The target was a RanBP2-type domain-containing protein from Fusarium.

Target sequence: MSEMEGVVATQAVVAMDITEPDPHESRDENKPAFDIKKPKPTIQIRDNLLYWKCNQTLHDGSVCGSYNELDFKQCKDCKSRRGIGDDGTDAYGTKIAKIVFVNNKNGEELWQYASEE

Starting nanobody, numbered sequentially along the chain: QVQLQESGGGLEQPGGSLRLSCATSGVISSYSLRGWYRQAPGKQRELVATFYGRSRIRYADFVEGRFTISRDNAKNTVYLQMNGLRPEDTAVYYCHAGLLDSELNKFIHYWGQGTQVTVSS

Modelled complex:
């Protein structure tokens, strides 16, 4: 079971070692299987993260799919709060990130970006 | 609704300069794509320069530092300063805007009618 939630957070988020091996350091072969090319999850909002897509499953089994401006955390259509599994997009609507953790105490969101900046 | 009107095209000598303007009507959020594409006869339309993201600008590789995109938000206008013009820059230049239409739940792209830039050989 590979944990994509290797986010660095003070709450119940599993920390993952994604550091490239130092030539002077031996590494355990059992590291999580996530691609080191994916950035570590972060609270940072990149310059091109502009919208989010609501992936809430509705009561009829369909997915909401609404695009929302990043500054608004409530989906304009289904009224769900933005959360784990929702996508972040650029100005073209292309998925560039996903929320992988939300701190229930302060609402802090960790985003995992699809590629390095 | 967004409407785009280009101006500033014309005929220039190699090494010359032109400044293109694109007046934009309608409300465009600070997160919109706003920029310039070009199309030469027989070729596909290609990006020249665009504002992309909150503060980022993207230039096509062929620009090689010769063109500069800028904007005047008070006038709702985007500019392309073109220096060091070459015959291969000959094309119709199109103003472009992209935005999310929240009612349609779609990313909508608007194009101007284009302005001809011709650089003599």
């Amino acid at each position: 079971m590979s944990e994509m939630e290797g986010v660095v957070a003070t709450q119940a988020v599993v920390a993952m070692d994604i550091t490239e091996p130092d030539p002077h350091e031996s590494r355990d072969e059992n590291k999580p299987a996530f691609d080191i090319k994916k950035p570590k999850p972060t609270i940072q909002i990149r310059d091109n993260l502009l919208y989010w897509k609501c992936n809430q499953t509705l009561h009829d089994g369909s997915v909401c799919g609404s695009y929302n401006e990043l500054d608004f955390k409530q989906c304009k259509d289904c009224k769900s709060r933005r959360g784990i599994g929702d996508d972040g997009t650029d100005a073209y609507g292309t998925k560039i990130a996903k929320i992988v953790f939300v701190n229930n105490k302060n609402g802090e969101e960790l985003w995992q970006y699809a590629s390095e900046e | 609704q967004v409407q785009l009107q280009e101006s500033g095209g014309g005929l220039e000598q190699p090494g010359g300069s032109l400044r293109l303007s694109c007046a934009t009507s309608g409300v465009i959020s600070s997160y919109s794509l706003r920029g310039w594409y070009r199309q030469a006869p027989g070729k596909q339309r290609e990006l020249v320069a665009t504002f992309y993201g909150r503060s980022r600008i993207r230039y096509a590789d062929f620009v090689e530092g010769r063109f500069t995109i800028s904007r005047d938000n008070a006038k709702n206008t985007v500019y392309l300063q073109m220096n060091g013009l070459r015959p291969e820059d000959t094309a119709v230049y199109y103003c472009h805007a992209g935005l999310l239409d929240s009612e349609l739940n779609k990313f909508i792209h608007y194009w101007g009618q284009g302005t001809q830039v011709t650089v003599s050989s």

All structures and outcomes described here were computed, and none was measured in an experiment.

## Mutant 1: position 33

Changing nanobody leucine 33 to alanine left predicted binding essentially unchanged. In CDR1, leucine had rested against target Ala91 and Tyr92, whereas alanine reached only Tyr92. The larger side chain appeared dispensable, but the starting design remained the baseline.

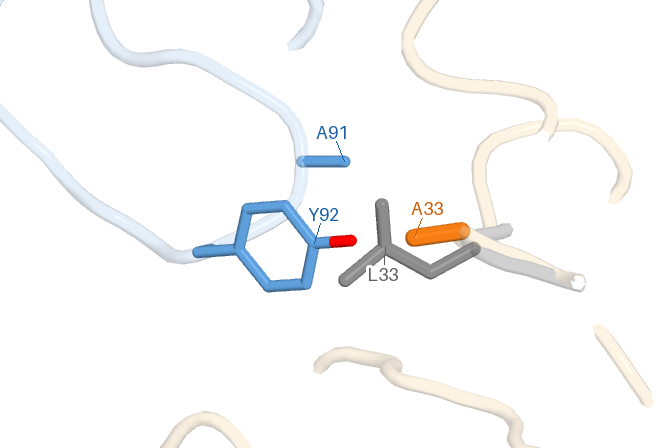
Leucine 33 to alanine beside Ala91 and Tyr92, with the old side chain gray, the new one orange and target residues blue. These views use one predicted model apiece and draw its polar contacts as dashes; some don't hold up in repeat predictions, and the text doesn't count them.

## Mutant 2: positions 56, 100 and 105

Replacing arginine 56 with tyrosine, leucine 100 with valine and asparagine 105 with arginine greatly reduced predicted binding. No reliable complex emerged. Arg56 in CDR2 had formed a salt bridge with target Glu117. In CDR3, Leu100 had lain against target Tyr51 and Tyr67, and Asn105 had hydrogen-bonded to the target backbone. Disturbing any of these could have been responsible.

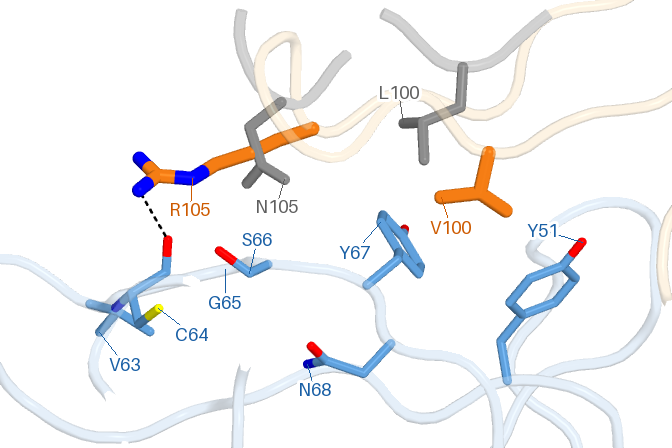
Asparagine 105 to arginine and leucine 100 to valine, with target Tyr51 and Val63 to Asn68.

## Mutant 3: positions 31, 33 and 58

A mutant combining tyrosine 31 to asparagine, leucine 33 to alanine and arginine 58 to lysine was predicted to bind better. Asn31 in CDR1 gave up a hydrogen bond to target Asp71 but touched target Tyr51 as well as Leu50. Since Ala33 alone had been neutral and position 58 made no lasting contact, Asn31 was a plausible, though unproven, contributor. This mutant became the baseline.

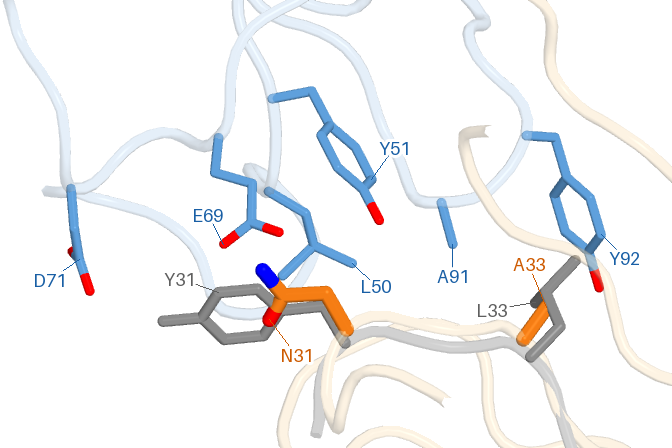
Tyrosine 31 to asparagine and leucine 33 to alanine, with target Leu50, Tyr51, Glu69, Asp71, Ala91 and Tyr92.

## Mutant 4: position 52

Predicted binding improved on changing tyrosine 52 to glutamate. The CDR2 tyrosine had packed against target Asn48 and Tyr92. Glutamate kept the Tyr92 contact and added a hydrogen bond to it, as suits a carboxylate beside a tyrosine. Binder Arg56 gained a salt bridge to target Asp47, and binder Asn31 bonded to target Leu50 and Glu69. These gains apparently outweighed several backbone hydrogen bonds lost by binder Arg54, and Glu52 was carried forward.

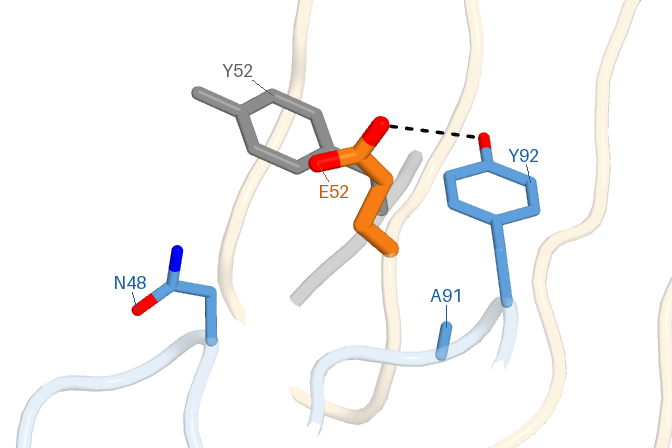
Tyrosine 52 to glutamate, with target Asn48, Ala91 and Tyr92.

## Mutant 5: positions 55, 105 and 107

With serine 55 to tryptophan, asparagine 105 to tryptophan and phenylalanine 107 to leucine, the nanobody was far less likely to bind, by the model. It could not be placed with confidence. Phe107 in CDR3 had spanned target Tyr51, Tyr67 and Ala91 to Gly93. Leucine may have covered this patch poorly, although the two bulky tryptophans could also have interfered.

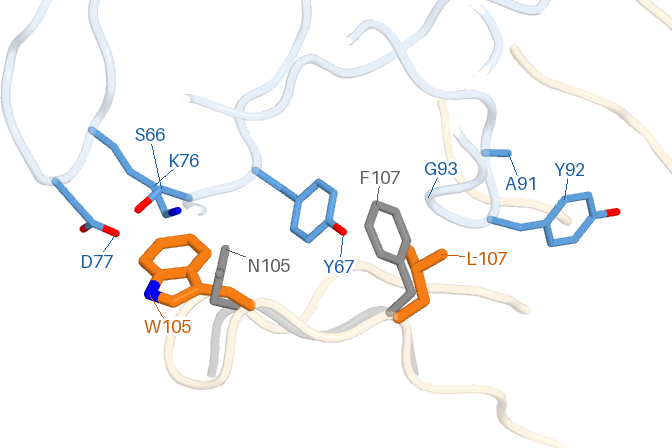
Phenylalanine 107 to leucine and asparagine 105 to tryptophan, overlaid on the baseline pose, with target Ser66, Tyr67, Lys76, Asp77 and Ala91 to Gly93.

## Mutant 6: positions 32, 100 and 102

Serine 32 to alanine, leucine 100 to phenylalanine and serine 102 to alanine together reduced predicted binding. Phe100 and Ala102 kept their predecessors' partners, while position 32 lost its faint contact with target Tyr51 and Ala91. Binder Asn31 and Glu52 also lost hydrogen bonds, suggesting a subtly altered fit. The baseline was retained.

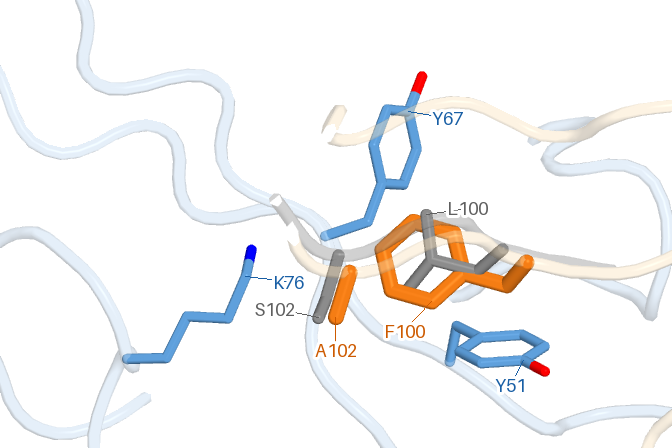
Leucine 100 to phenylalanine and serine 102 to alanine, with target Tyr51, Tyr67 and Lys76.

## Mutant 7: position 55

Serine 55 to aspartate made no appreciable difference to predicted binding. Both CDR2 residues only grazed target Asp47, which may explain why a second negative charge was tolerated there. The baseline kept serine.

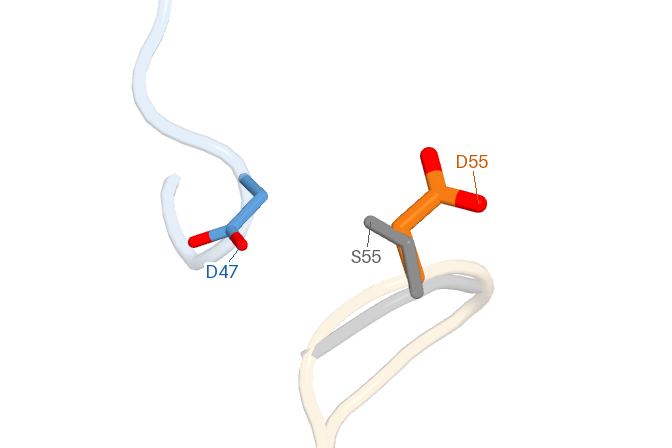
Serine 55 to aspartate, with target Asp47.

## Mutant 8: positions 29, 33 and 107

Predicted binding fell sharply with serine 29 to arginine, alanine 33 to glycine and phenylalanine 107 to leucine. The nanobody shifted, Leu107 kept only target Tyr92 of the former patch, and Gly33 lost that tyrosine. Arg29 in CDR1 formed a salt bridge with target Glu69 but came near the like-charged target Lys76. The new bridge apparently could not offset the diminished packing.

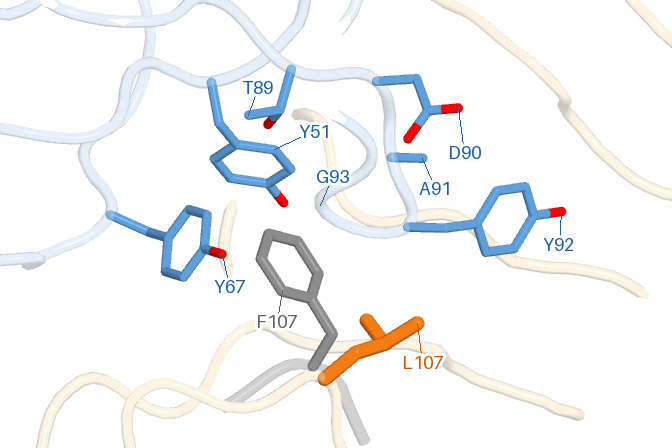
Phenylalanine 107 to leucine, with target Tyr51, Tyr67 and Thr89 to Gly93.

## Mutant 9: position 34

Exchanging arginine 34 for isoleucine left predicted binding about level, and the baseline stood. Neither side chain engaged the target consistently. Binder Asn31 lost its hydrogen bonds to target Leu50 and Glu69, which suggested that these were not essential.

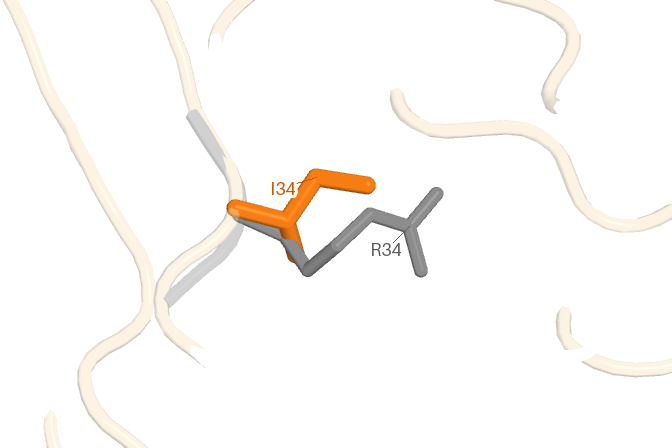
Arginine 34 to isoleucine, with no target residue near enough to be shown.

## Mutant 10: positions 52, 56 and 109

The mutant carrying glutamate 52 to tryptophan, arginine 56 to serine and histidine 109 to leucine was predicted to bind worse. Trp52 and, in CDR3, Leu109 both lay against target Tyr92, but the glutamate's hydrogen bond was gone. Ser56 hydrogen-bonded to target Asp47, yet could not reproduce the salt bridges to Asp47 and Glu117. Losing these charged interactions may have cost more than the new contacts supplied.

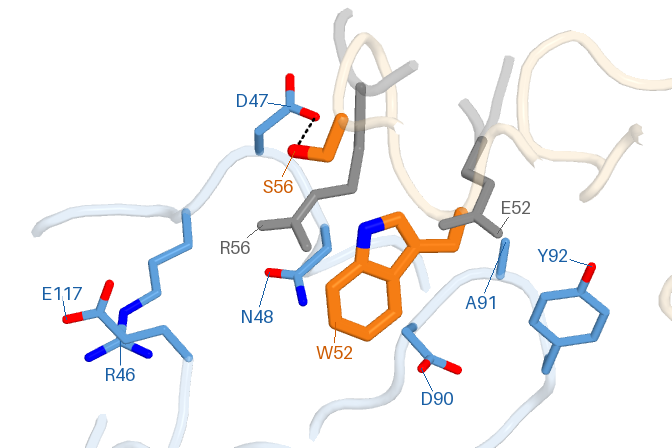
Glutamate 52 to tryptophan and arginine 56 to serine, with target Arg46 to Asn48, Asp90 to Tyr92 and Glu117.

## Mutant 11: positions 32, 34 and 52

Predicted binding was reduced by serine 32 to alanine, arginine 34 to methionine and glutamate 52 to aspartate. Asp52 still touched target Tyr92 but made no hydrogen bond, probably because it is one carbon shorter. Binder Arg56 also lost its bridge to target Asp47. Met34 made no stable contact, but Ala32, shared with mutant 6, could have contributed to the decline.

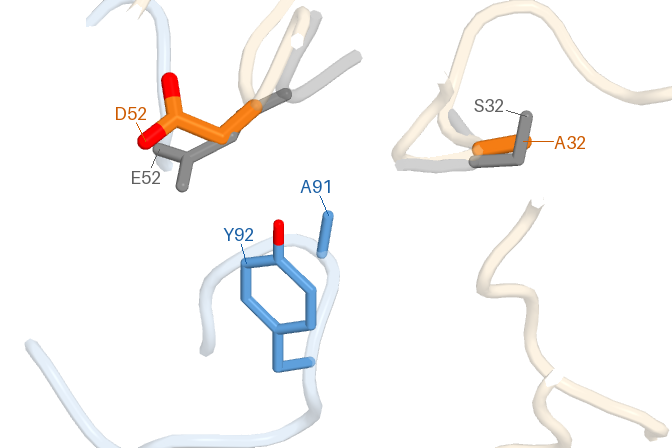
Glutamate 52 to aspartate and serine 32 to alanine, with target Ala91 and Tyr92.

## Mutant 12: positions 56, 100 and 107

Arginine 56 to lysine, leucine 100 to phenylalanine and phenylalanine 107 to leucine made binding much less likely, by the model. No dependable binding mode was found. Lysine preserved the charge at 56, and the other replacements merely traded places beside target Tyr51 and Tyr67. Side-chain shape and placement therefore seemed to matter beyond overall composition.

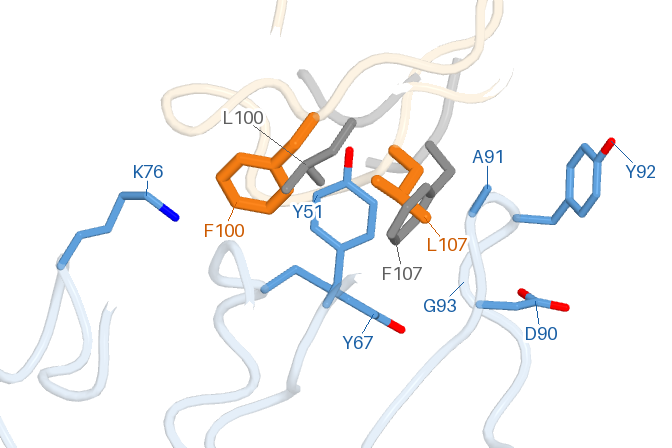
Phenylalanine 107 to leucine and leucine 100 to phenylalanine, with target Tyr51, Tyr67, Lys76 and Asp90 to Gly93.

## Mutant 13: positions 55, 105 and 107

After serine 55 to glutamine, asparagine 105 to serine and phenylalanine 107 to isoleucine, the nanobody was predicted to bind far worse. Gln55 and Ser105 formed hydrogen bonds to target Asp47 and Asp77, respectively. However, Ile107 no longer reached target Ala91 or Gly93, the nanobody moved, and its Glu52 parted from target Tyr92. A branched side chain again seemed a poor substitute for the flat ring.

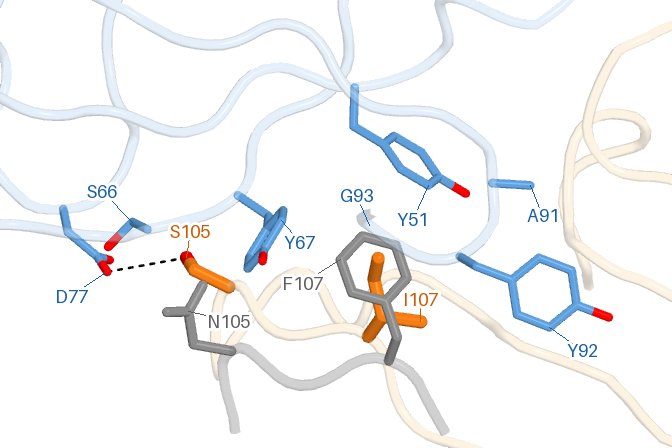
Phenylalanine 107 to isoleucine and asparagine 105 to serine, with target Tyr51, Ser66, Tyr67, Asp77 and Ala91 to Gly93.

## Mutant 14: positions 55, 98 and 105

Serine 55 to aspartate, glycine 98 to valine and asparagine 105 to tyrosine together improved predicted binding. Val98 in CDR3 supplied a nonpolar side chain against target Tyr92. Tyr105 kept the contact with target Ser66 and a backbone bond to Tyr67, extended to Lys76 and Asp77, and hydrogen-bonded to the Lys76 backbone. Asp55, now against target Asp47, had been neutral alone, so the gain probably arose in CDR3. All three replacements entered the baseline.

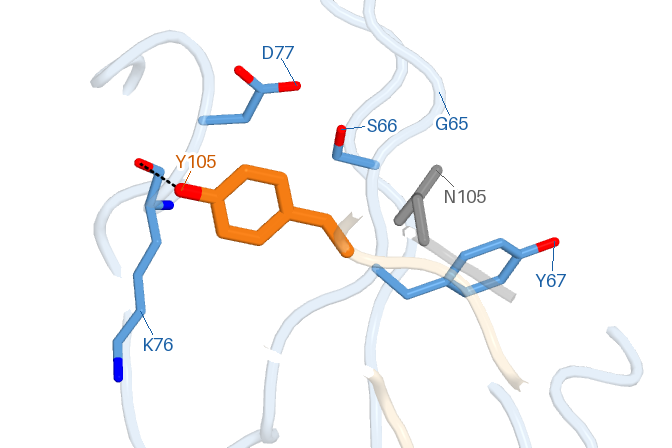
Asparagine 105 to tyrosine, with target Gly65 to Tyr67, Lys76 and Asp77.

## Mutant 15: positions 29, 31 and 100

By the model, serine 29 to alanine, asparagine 31 to phenylalanine and leucine 100 to tyrosine made binding less likely. Tyr100 added a hydrogen bond to the target Tyr67 backbone, but neither Ala29 nor Phe31 held a contact. Losing the hold of Asn31 on target Leu50 and Tyr51 may have outweighed that addition, and the baseline stood.

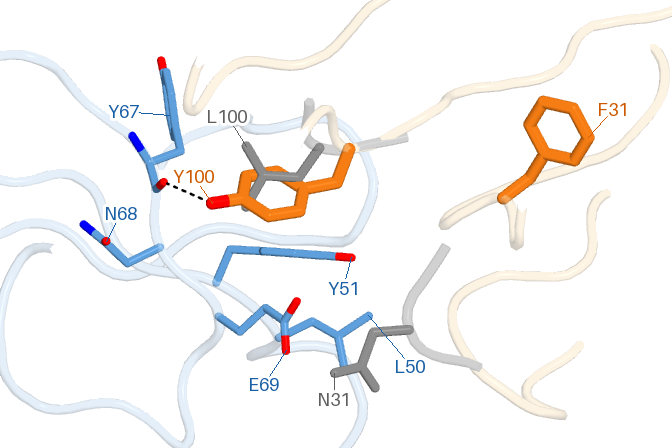
Leucine 100 to tyrosine and asparagine 31 to phenylalanine, with target Leu50, Tyr51 and Tyr67 to Glu69.

## Mutant 16: position 32

Changing serine 32 to leucine reduced predicted binding. Both residues only brushed target Tyr51 and Ala91, so the contacts did not explain the result. Alanine here had also accompanied predicted losses, hinting that serine supported the shape of CDR1.

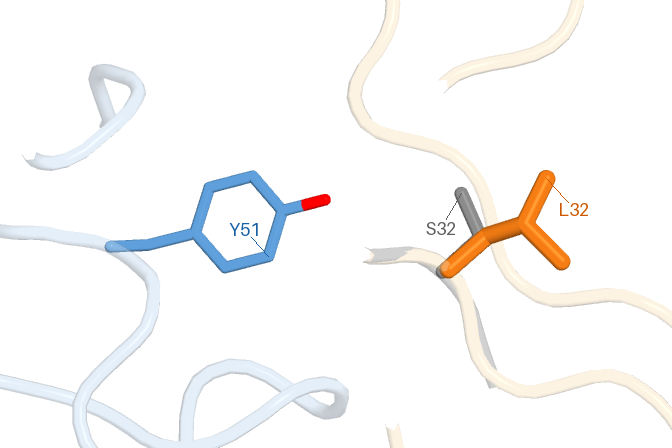
Serine 32 to leucine, with target Tyr51.

## Preferences of the target

Mutant 14 was the best design and was predicted to bind far better than the starting nanobody.

Final sequence: QVQLQESGGGLEQPGGSLRLSCATSGVISSNSARGWYRQAPGKQRELVATFEGRDRIKYADFVEGRFTISRDNAKNTVYLQMNGLRPEDTAVYYCHAVLLDSELYKFIHYWGQGTQVTVSS

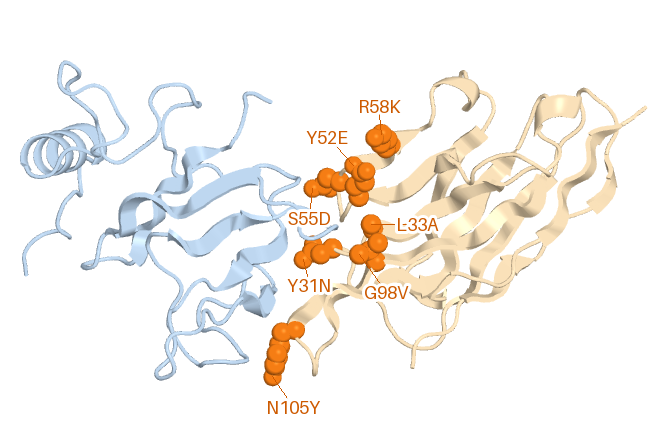
The final complex, with the target pale blue, the nanobody pale orange and side chains differing from the start as orange spheres.

The predictions favored covering target Tyr51, Tyr67 and Tyr92 with an aromatic ring at binder position 107, supported by leucine at 100. Valine at 98 and tyrosine at 105, favored together, extended the packing on target Tyr92 and toward Lys76 and Asp77. Among polar residues, the model preferred glutamate at 52, long enough to hydrogen-bond to target Tyr92, arginine at 56 opposite target Asp47, and compact Asn31 and Ser32 near target Tyr51. Binder positions 33, 34 and 55 tolerated the single replacements tried.

The predictions argued most strongly against aliphatic residues at 107, which always accompanied a large loss, although they were never tested alone. They also disfavored leucine at 32 and combinations that replaced Glu52, Arg56 or Leu100.